# Reshaping a minibinder against CD94

CD94 is a natural killer cell receptor subunit that pairs with NKG2 proteins. The target here was its C-type lectin domain from the rhesus macaque, Macaca mulatta. The site centered on a strand near the start of the domain, together with neighboring loops and part of a helix.

Target sequence: YRCNCYFISSEEKTWNESRHFCASQKSSLLQLQNRDELDFMSSSQHFYWIGLSYSEEHTAWLWENGSALSQYLFPSFETFKPKNCIAYNSKGNALDESCETKNRYICK

Starting binder, 75 residues: SLMSKLRRMRKRLGKEKKFTISYNPEKGFLFIEVINATPEEEEEILAFFFRLAELADKSPEDLEAFFAELEEEEQ

Modelled complex:
């Protein structure tokens, strides 16, 4: 889809379940271009799975589209554990969590 | 027509407490947040969302008109 159209779930899934669900809907887990992208969301404190994962092949965090994580987007990204997956909230905070944790998710 | 489908789907969903929907015409963002829904209800909301995305691709003016209708109903 060409639109910037976001589905924000209330159902919780593991990171892989969320990724597969978004893909089955011809979308993907959210790929952030900047922190301001989700400022229009309500002031929810929930964390949502996003489409950022560590690639051992590239030794880098990559978005689902293959682009690399900008060093300016998440200043603390160096503390992220490669085995973990990344969750994001509407205030621009990201943290790494076990990919087996069930969280809400955002498809785009 | 796609507009007619969207109006019927919106009426079927009819439950303002199940989701919120926001459109930012300045940035062209459309988002829908599910708040309190069963898995079956979330499936219907997802179908509605994909039809909105289709409308956004085909006719942004019609999307703006659709949201103008929703704003009147939210009073």
């Amino acid at each position: 889809y060409r639109c910037n159209c976001y589905f924000i779930s209330s159902e919780e899934k593991t990171w892989n379940e969320s990724r597969h669900f978004c893909a089955s809907q011809k979308s993907s887990l959210l790929q952030l271009q900047n922190r301001d992208e989700l400022d229009f969301m309500s002031s929810s404190q929930h964390f949502y799975w996003i489409g950022l994962s560590y690639s051992e092949e590239h030794t880098a965090w990559l978005w689902e589209n293959g682009s690399a994580l900008s060093q300016y987007l998440f200043p603390s990204f160096e503390t992220f554990k490669p085995k973990n997956c990344i969750a994001y909230n509407s205030k621009g905070n990201a943290l790494d969590e076990s990919c087996e944790t069930k969280n809400r998710y955002i498809c785009k | 027509s796609l507009m007619s489908k969207l109006r019927r789907m919106r009426k079927r969903l009819g439950k303002e407490k199940k989701f919120t929907i926001s459109y930012n015409p300045e940035k062209g963002f459309l988002f829908i947040e599910v708040i309190n829904a069963t898995p079956e209800e979330e499936e219907e909301i997802l179908a509605f969302f994909f039809r909105l995305a289709e409308l956004a691709d085909k006719s942004p003016e019609d999307l703006e008109a659709f949201f103008a209708e929703l704003e009147e109903e939210e009073q």

All structures and outcomes below were computed, with none measured by experiment.

In the starting model, the binder's second strand lay alongside the target strand, with binder L30, I32 and V34 making backbone hydrogen bonds to target N4, Y6 and I8. The binder's second helix covered target C5 and F7 and their surroundings. Each mutant was built on and compared with the best design so far, called the reference. Substitutions always name binder residues.

## E33D

E33D shortened a strand glutamate that rested against target I8 and hydrogen-bonded to target S42. The resulting mutant was predicted to bind more loosely than the reference.

It could not be placed on CD94 with confidence, so its contacts were unknown. Aspartate keeps the charge but is one carbon shorter, and may have fallen short of the serine.

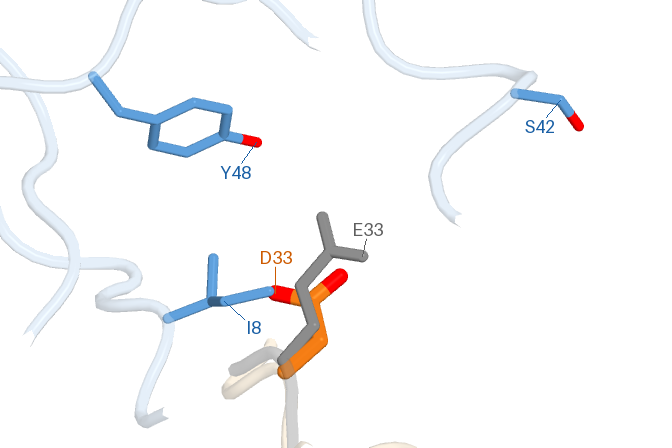
E33D near target I8, S42 and Y48, with the old side chain in gray, the new one in orange and target residues in blue. Only one of the repeated predictions is pictured each time, with dashes for its possible hydrogen bonds; the description keeps to bonds found in a majority of the models.

## L30K

L30K put lysine in place of a strand leucine that paired with the backbone of target N4 and Y6 and touched target C5. The predicted binding outcome, compared with the reference, was a loss.

No reliable arrangement of the complex emerged. A charged side chain plausibly suited the nonpolar surface around the cysteine less well than leucine did.

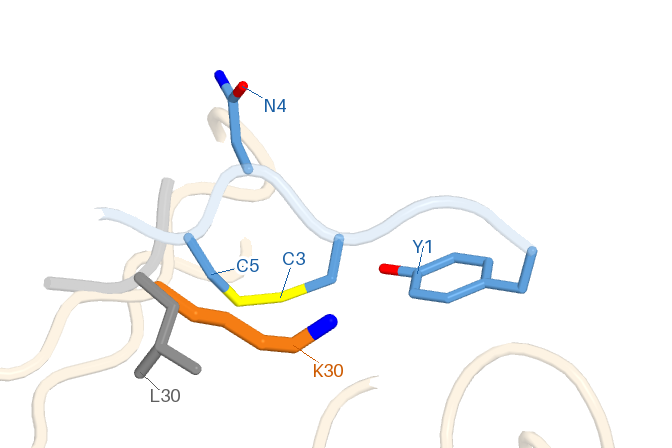
L30K beside target Y1, C3, N4 and C5.

## I45Y and D57L

Two helix substitutions came together: I45Y, where isoleucine grazed target F7, and D57L, where aspartate lightly touched target Y1, R2 and C3. According to the prediction, the pair made the binder worse at holding CD94.

The modelled placement was too uncertain to interpret. Added bulk or the loss of a negative charge near target R2 could have mattered, but neither substitution was tested alone.

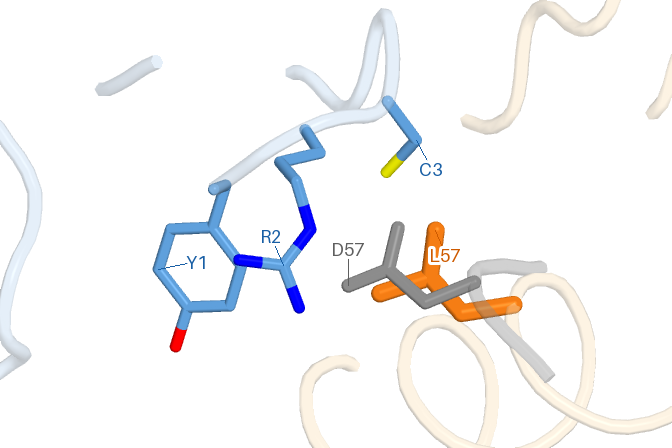
D57L with target Y1, R2 and C3.

## D57E

D57E lengthened the same aspartate at the fringe of target Y1, R2 and C3, keeping its charge. This mutant was predicted to bind about as tightly as the reference.

The glutamate reached far enough to lie against target R2. That contact brought no clear benefit, and the aspartate stayed.

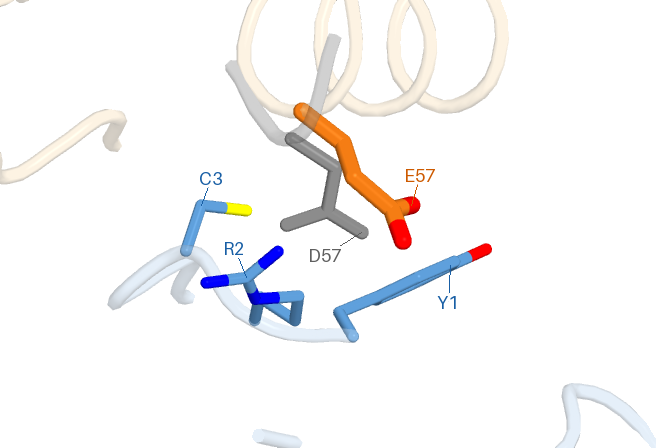
D57E next to target Y1, R2 and C3.

## I35G and L46Y

I35G removed a loop side chain that skimmed target S10 and R104, while L46Y enlarged a helix residue touching target F7, F21 and Q25. The computed binding outcome was a wash.

The glycine remained in faint contact with target S10. The tyrosine kept the leucine's partners, added target C107 and hydrogen-bonded to target S27. Elsewhere, binder P39 met target E11, but binder E42 lost its hydrogen bond to target S10. Gains and losses may have cancelled, and neither substitution was kept.

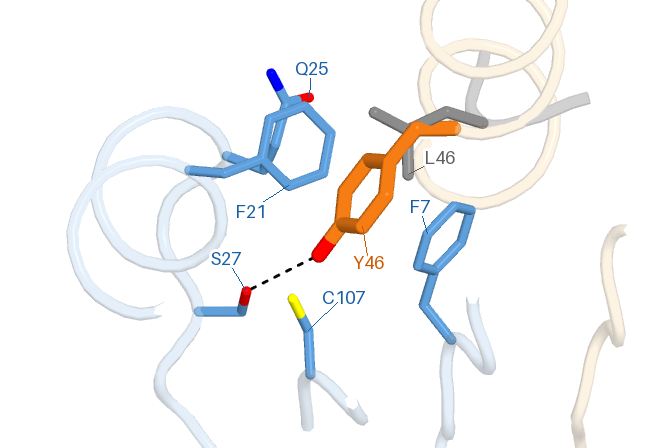
L46Y among target F7, F21, Q25, S27 and C107.

## F29I

F29I replaced a strand phenylalanine that lay against target N4, Y6 and F40. The prediction made the binder no better or worse at holding the target.

Isoleucine gave up target N4 but retained both aromatic partners, suggesting that this patch did not require a ring from the binder. The reference was unchanged.

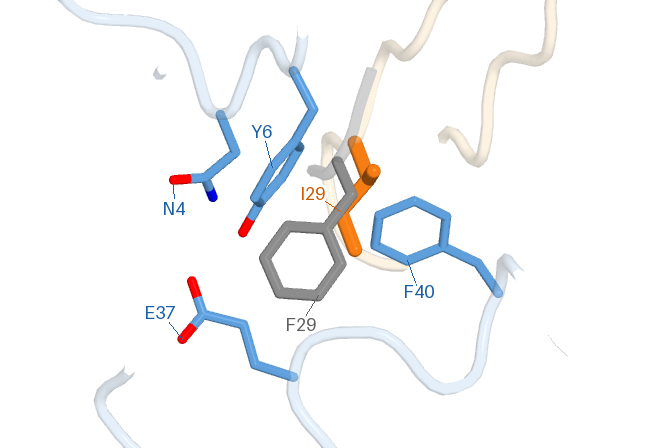
F29I with target N4, Y6, E37 and F40.

## V34Y and E42N

V34Y enlarged a strand valine that contacted target F7, S9 and S10 and paired with the backbone of target I8. E42N replaced a helix glutamate that touched target F7 and E11 and hydrogen-bonded to target S10. The double mutant was a looser predicted binder than the reference.

There was no trustworthy model of its interface. Tyrosine may have crowded the site, or asparagine may have lacked the necessary reach, but their effects could not be separated.

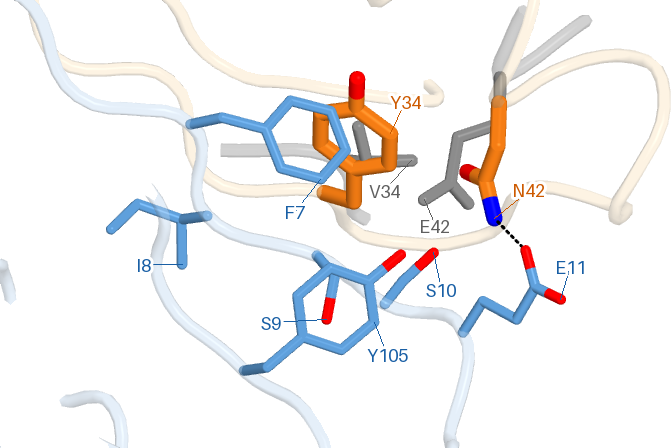
V34Y and E42N with target F7, I8, S9, S10, E11 and Y105.

## F29L

F29L exchanged the phenylalanine on target N4, Y6 and F40 for leucine. Against the reference, predicted binding came out about even.

This result carried some doubt because the binder's position was uncertain, leaving no contacts to explain it. The substitution was not retained.

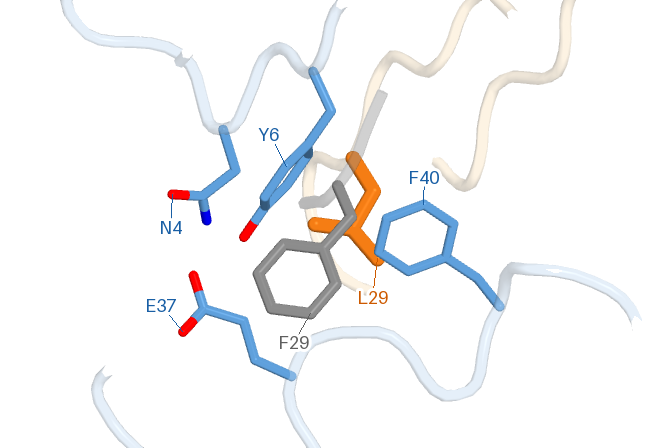
F29L near target N4, Y6, E37 and F40.

## E42R

E42R reversed the charge of the glutamate that touched target F7, hydrogen-bonded to target S10 and sat close to the similarly charged target E11. By the prediction, it weakened the binder's hold.

Arginine might have been expected to attract target E11, yet no dependable bound structure resulted. The glutamate's fit and hydrogen bonding perhaps mattered more than the nearby repulsion.

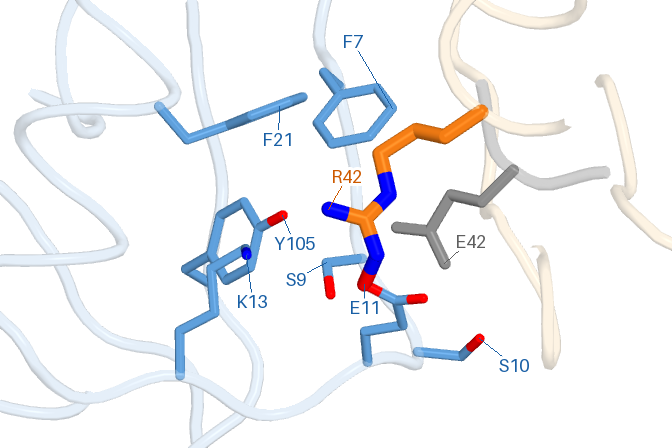
E42R with target F7, S9, S10, E11, K13, F21 and Y105.

## L46A

L46A trimmed the helix leucine on target F7, F21 and Q25 to a methyl group. The resulting design was predicted to bind far more tightly and became the new reference.

Alanine touched only target F7, but binder E42 gained contacts with target S9 and S10, including a hydrogen bond to the latter's backbone. A small side chain probably let the helix settle more favorably against that loop. Tyrosine here, alongside I35G, had reached more of the target without a predicted gain, so a residue's own contacts were a poor guide to its value.

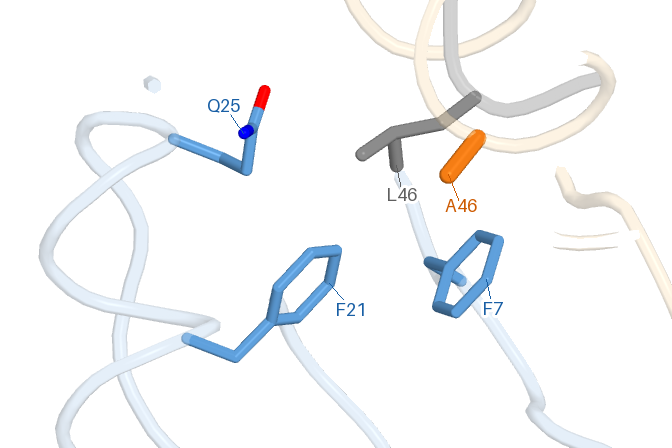
L46A facing target F7, F21 and Q25.

## L30K on the L46A background

L30K was now made with L46A in place. The leucine still touched target C5 and paired with the backbone of target N4 and Y6. The predicted binding outcome was a large loss.

Lysine preserved those contacts, and binder A46 picked up target F21, while binder E33 lost its hydrogen bond to target S42. The likely cost was moving a charge out of water and against a nonpolar surface, which would fit lysine's showing on both backgrounds.

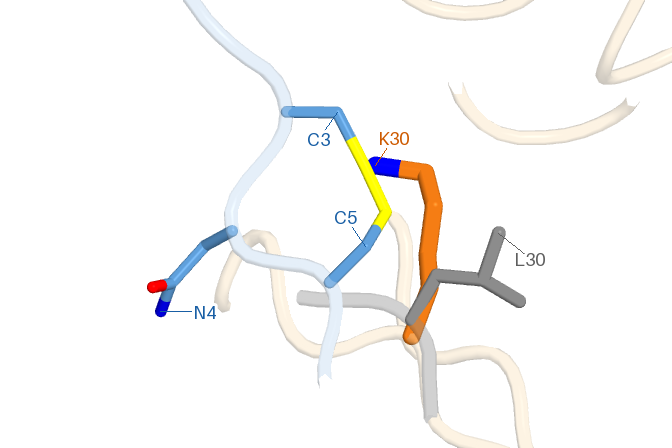
L30K alongside target C3, N4 and C5.

## G28N

G28N added a side chain to a strand glycine that only brushed target N4. According to the prediction, the binder held CD94 about as well as before.

Asparagine touched target C3 and made a backbone hydrogen bond with target N4, which also bonded to the backbone of binder K27. New hydrogen bonds replace ones made with water, which may explain the lack of net benefit. Glycine stayed.

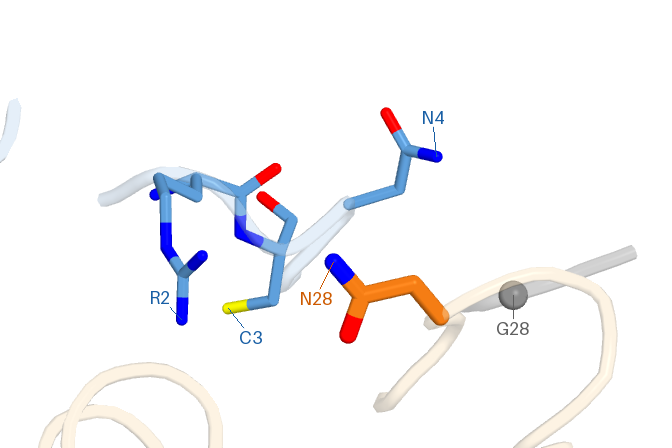
G28N beside target R2, C3 and N4.

## D57M

D57M replaced an aspartate that, in this reference, lay against target Y1 and R2 and hydrogen-bonded to the backbone of target R2 and C3. The mutant was about as tight a predicted binder as the reference.

Methionine lost those bonds and made only glancing contact with target Y1 and C3. The polar contacts at this edge apparently contributed little overall, and the substitution was not adopted.

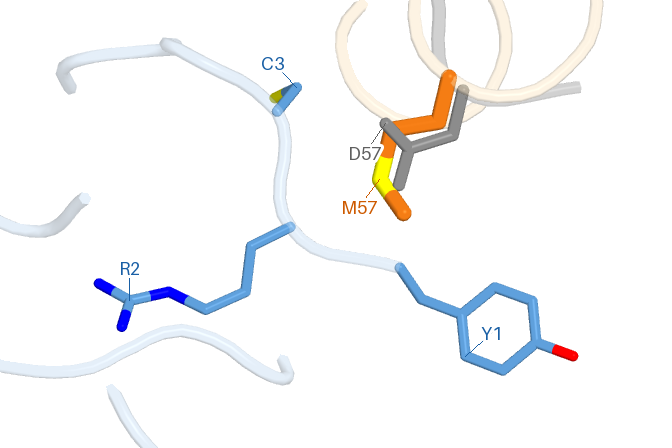
D57M near target Y1, R2 and C3.

## A53V

A53V enlarged a helix alanine that touched target Y1 and C5. The computed binding outcome was a gain, and A53V joined L46A in the reference.

Valine sat against target C3 and C5, while binder D57 stopped packing against target R2. The extra methyl groups probably covered the nonpolar cysteine surface more fully.

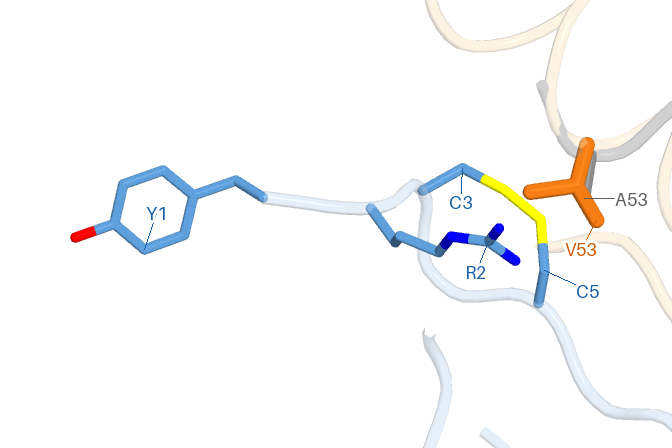
A53V with target Y1, R2, C3 and C5.

## E42A and F50V

E42A cut back the glutamate that contacted target F7 and S9 through E11, hydrogen-bonding to S10 and E11. F50V shrank a helix phenylalanine that had started by target Y1 but now covered target F7, F21 and Q25. The prediction made this pair much worse at holding CD94.

Alanine scarcely reached the target, and valine kept only target Q25. Binder I32 lost its packing against target F7, and binder E33 its bond to target S42. New contacts from binder F31, N36 and A46 evidently did not compensate. Both a polar anchor and aromatic packing had gone, so either substitution could have driven the result.

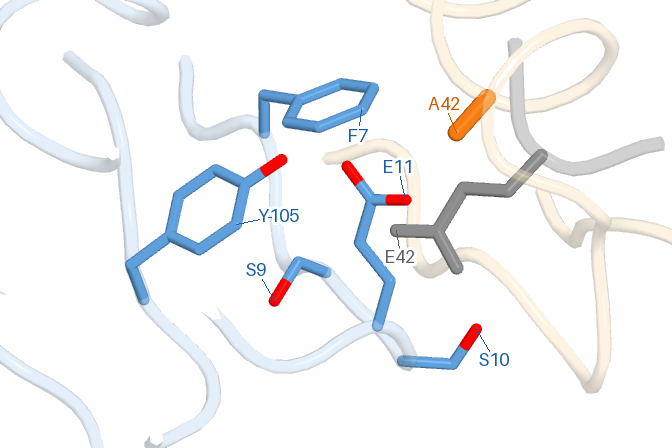
E42A with target F7, S9, S10, E11 and Y105.

## F31L

F31L replaced a strand phenylalanine resting on target Y6 and F40. The resulting binder was predicted to be about as tight as the reference, which stayed as it was.

Leucine reached the same partners, although binder F29 slipped off target N4. An aliphatic side chain again seemed adequate for this aromatic patch.

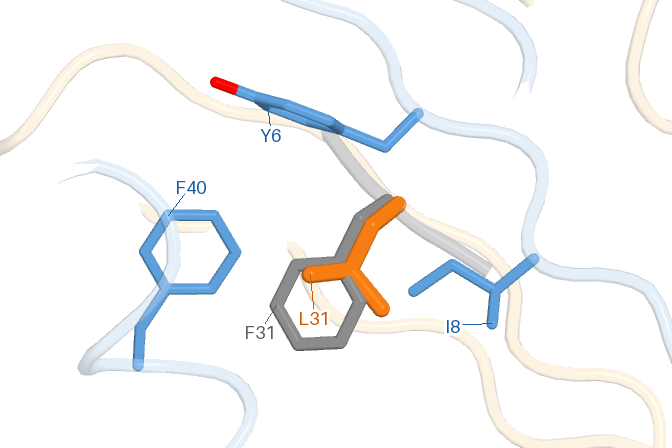
F31L against target Y6, I8 and F40.

## I32F and F50M

I32F enlarged a strand isoleucine that touched target F7 and paired with the backbone of target Y6 and I8. F50M replaced the ring on target F7, F21 and Q25. Relative to the reference, the predicted outcome was a large loss of binding.

Binder F32 kept the isoleucine's contacts, whereas methionine retained only target Q25. Both mutants lacking binder F50 had thus lost the same aromatic packing, hinting that the ring mattered. Neither isolated it, however, and crowding by F32 remained possible.

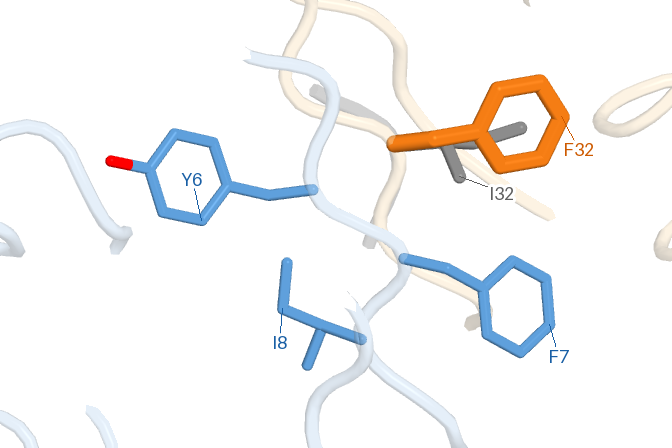
I32F beside target Y6, F7 and I8.

## F29V and P39V

F29V shrank the strand phenylalanine, now touching target N4 and F40, and P39V replaced a helix proline that just grazed target E11. According to the prediction, the pair improved the binder's hold, and both were carried forward.

Binder V29 lay against target Y6 and F40, and binder V39 made fuller contact with target E11. Valine's preference for strands or the added packing may have helped. Earlier aliphatic replacements at position 29 had been neutral, but on another background, so neither valine could be credited alone.

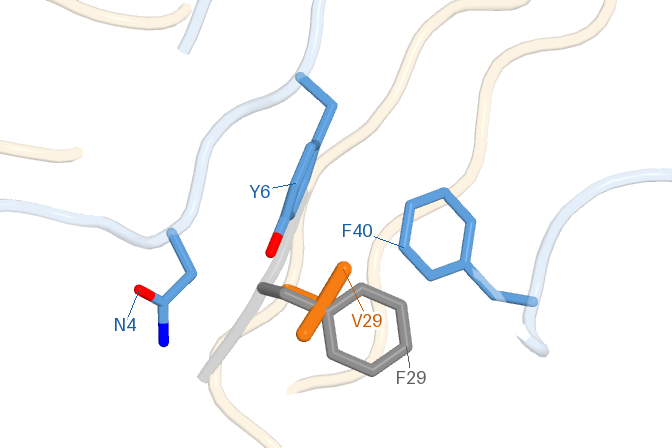
F29V with target N4, Y6 and F40.

## A56E

A56E put glutamate in place of a helix alanine that sat against target C3. This mutant was predicted to bind far more loosely than the reference and was dropped.

Glutamate found no consistent partner on CD94. Binder E33 and D57 lost hydrogen bonds to target S42 and C3, respectively, and binder F50 left target F21. Binder A46 met target F21 and binder E54 formed a salt bridge with target K26. The long, charged side chain probably fitted poorly by the cysteine and shifted the wider interface.

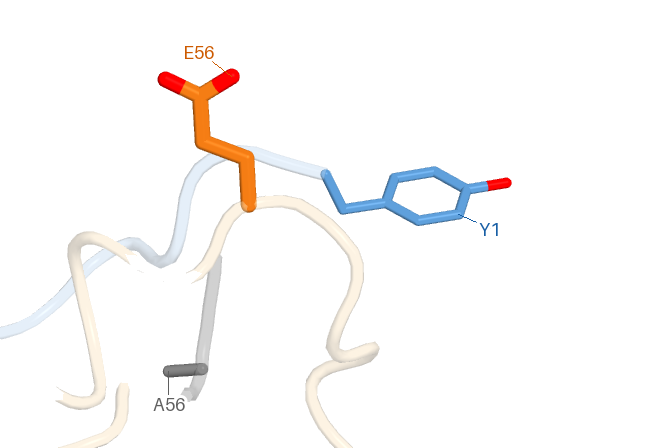
A56E near target Y1, with the old binder superimposed on the new pose.

## The final design

The best design carried F29V, P39V, L46A and A53V. It was predicted to bind far better than the starting design, with a confidently modelled interface.

Final binder: SLMSKLRRMRKRLGKEKKFTISYNPEKGVLFIEVINATVEEEEEIAAFFFRLVELADKSPEDLEAFFAELEEEEQ

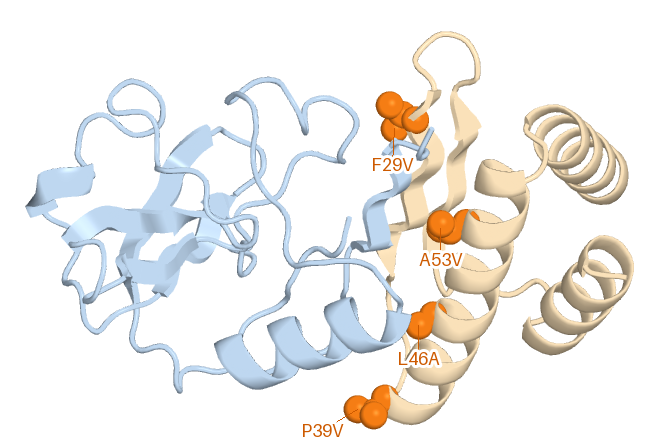
The final complex, with CD94 in pale blue, the binder in pale orange and side chains that differ from the start as orange spheres.

## What CD94 wants from a binder

The predictions favored a strand paired with target N4, Y6 and I8 through binder L30, I32 and V34, with glutamate at position 33 reaching target S42. Binder positions 29 and 31 covered target Y6 and F40, where both aromatic and aliphatic side chains served.

Along the binder's helix, they favored a small alanine at 46 by target F7, valine at 53 against target C3 and C5, and alanine at 56. Binder F49 and F50 supplied aromatic packing around target F7, though F49 was never varied and F50 never alone. Glutamate at 42 tied the helix to the target's S9 to E11 loop despite the neighboring negative charge, while position 57 was more permissive.

The predictions argued against lysine at binder position 30 or glutamate at 56 beside the target's cysteines, against shortening binder E33, and against reversing the charge of binder E42. Paired substitutions also suggested caution about putting bulky rings at 32 or 34, or removing the ring at 50.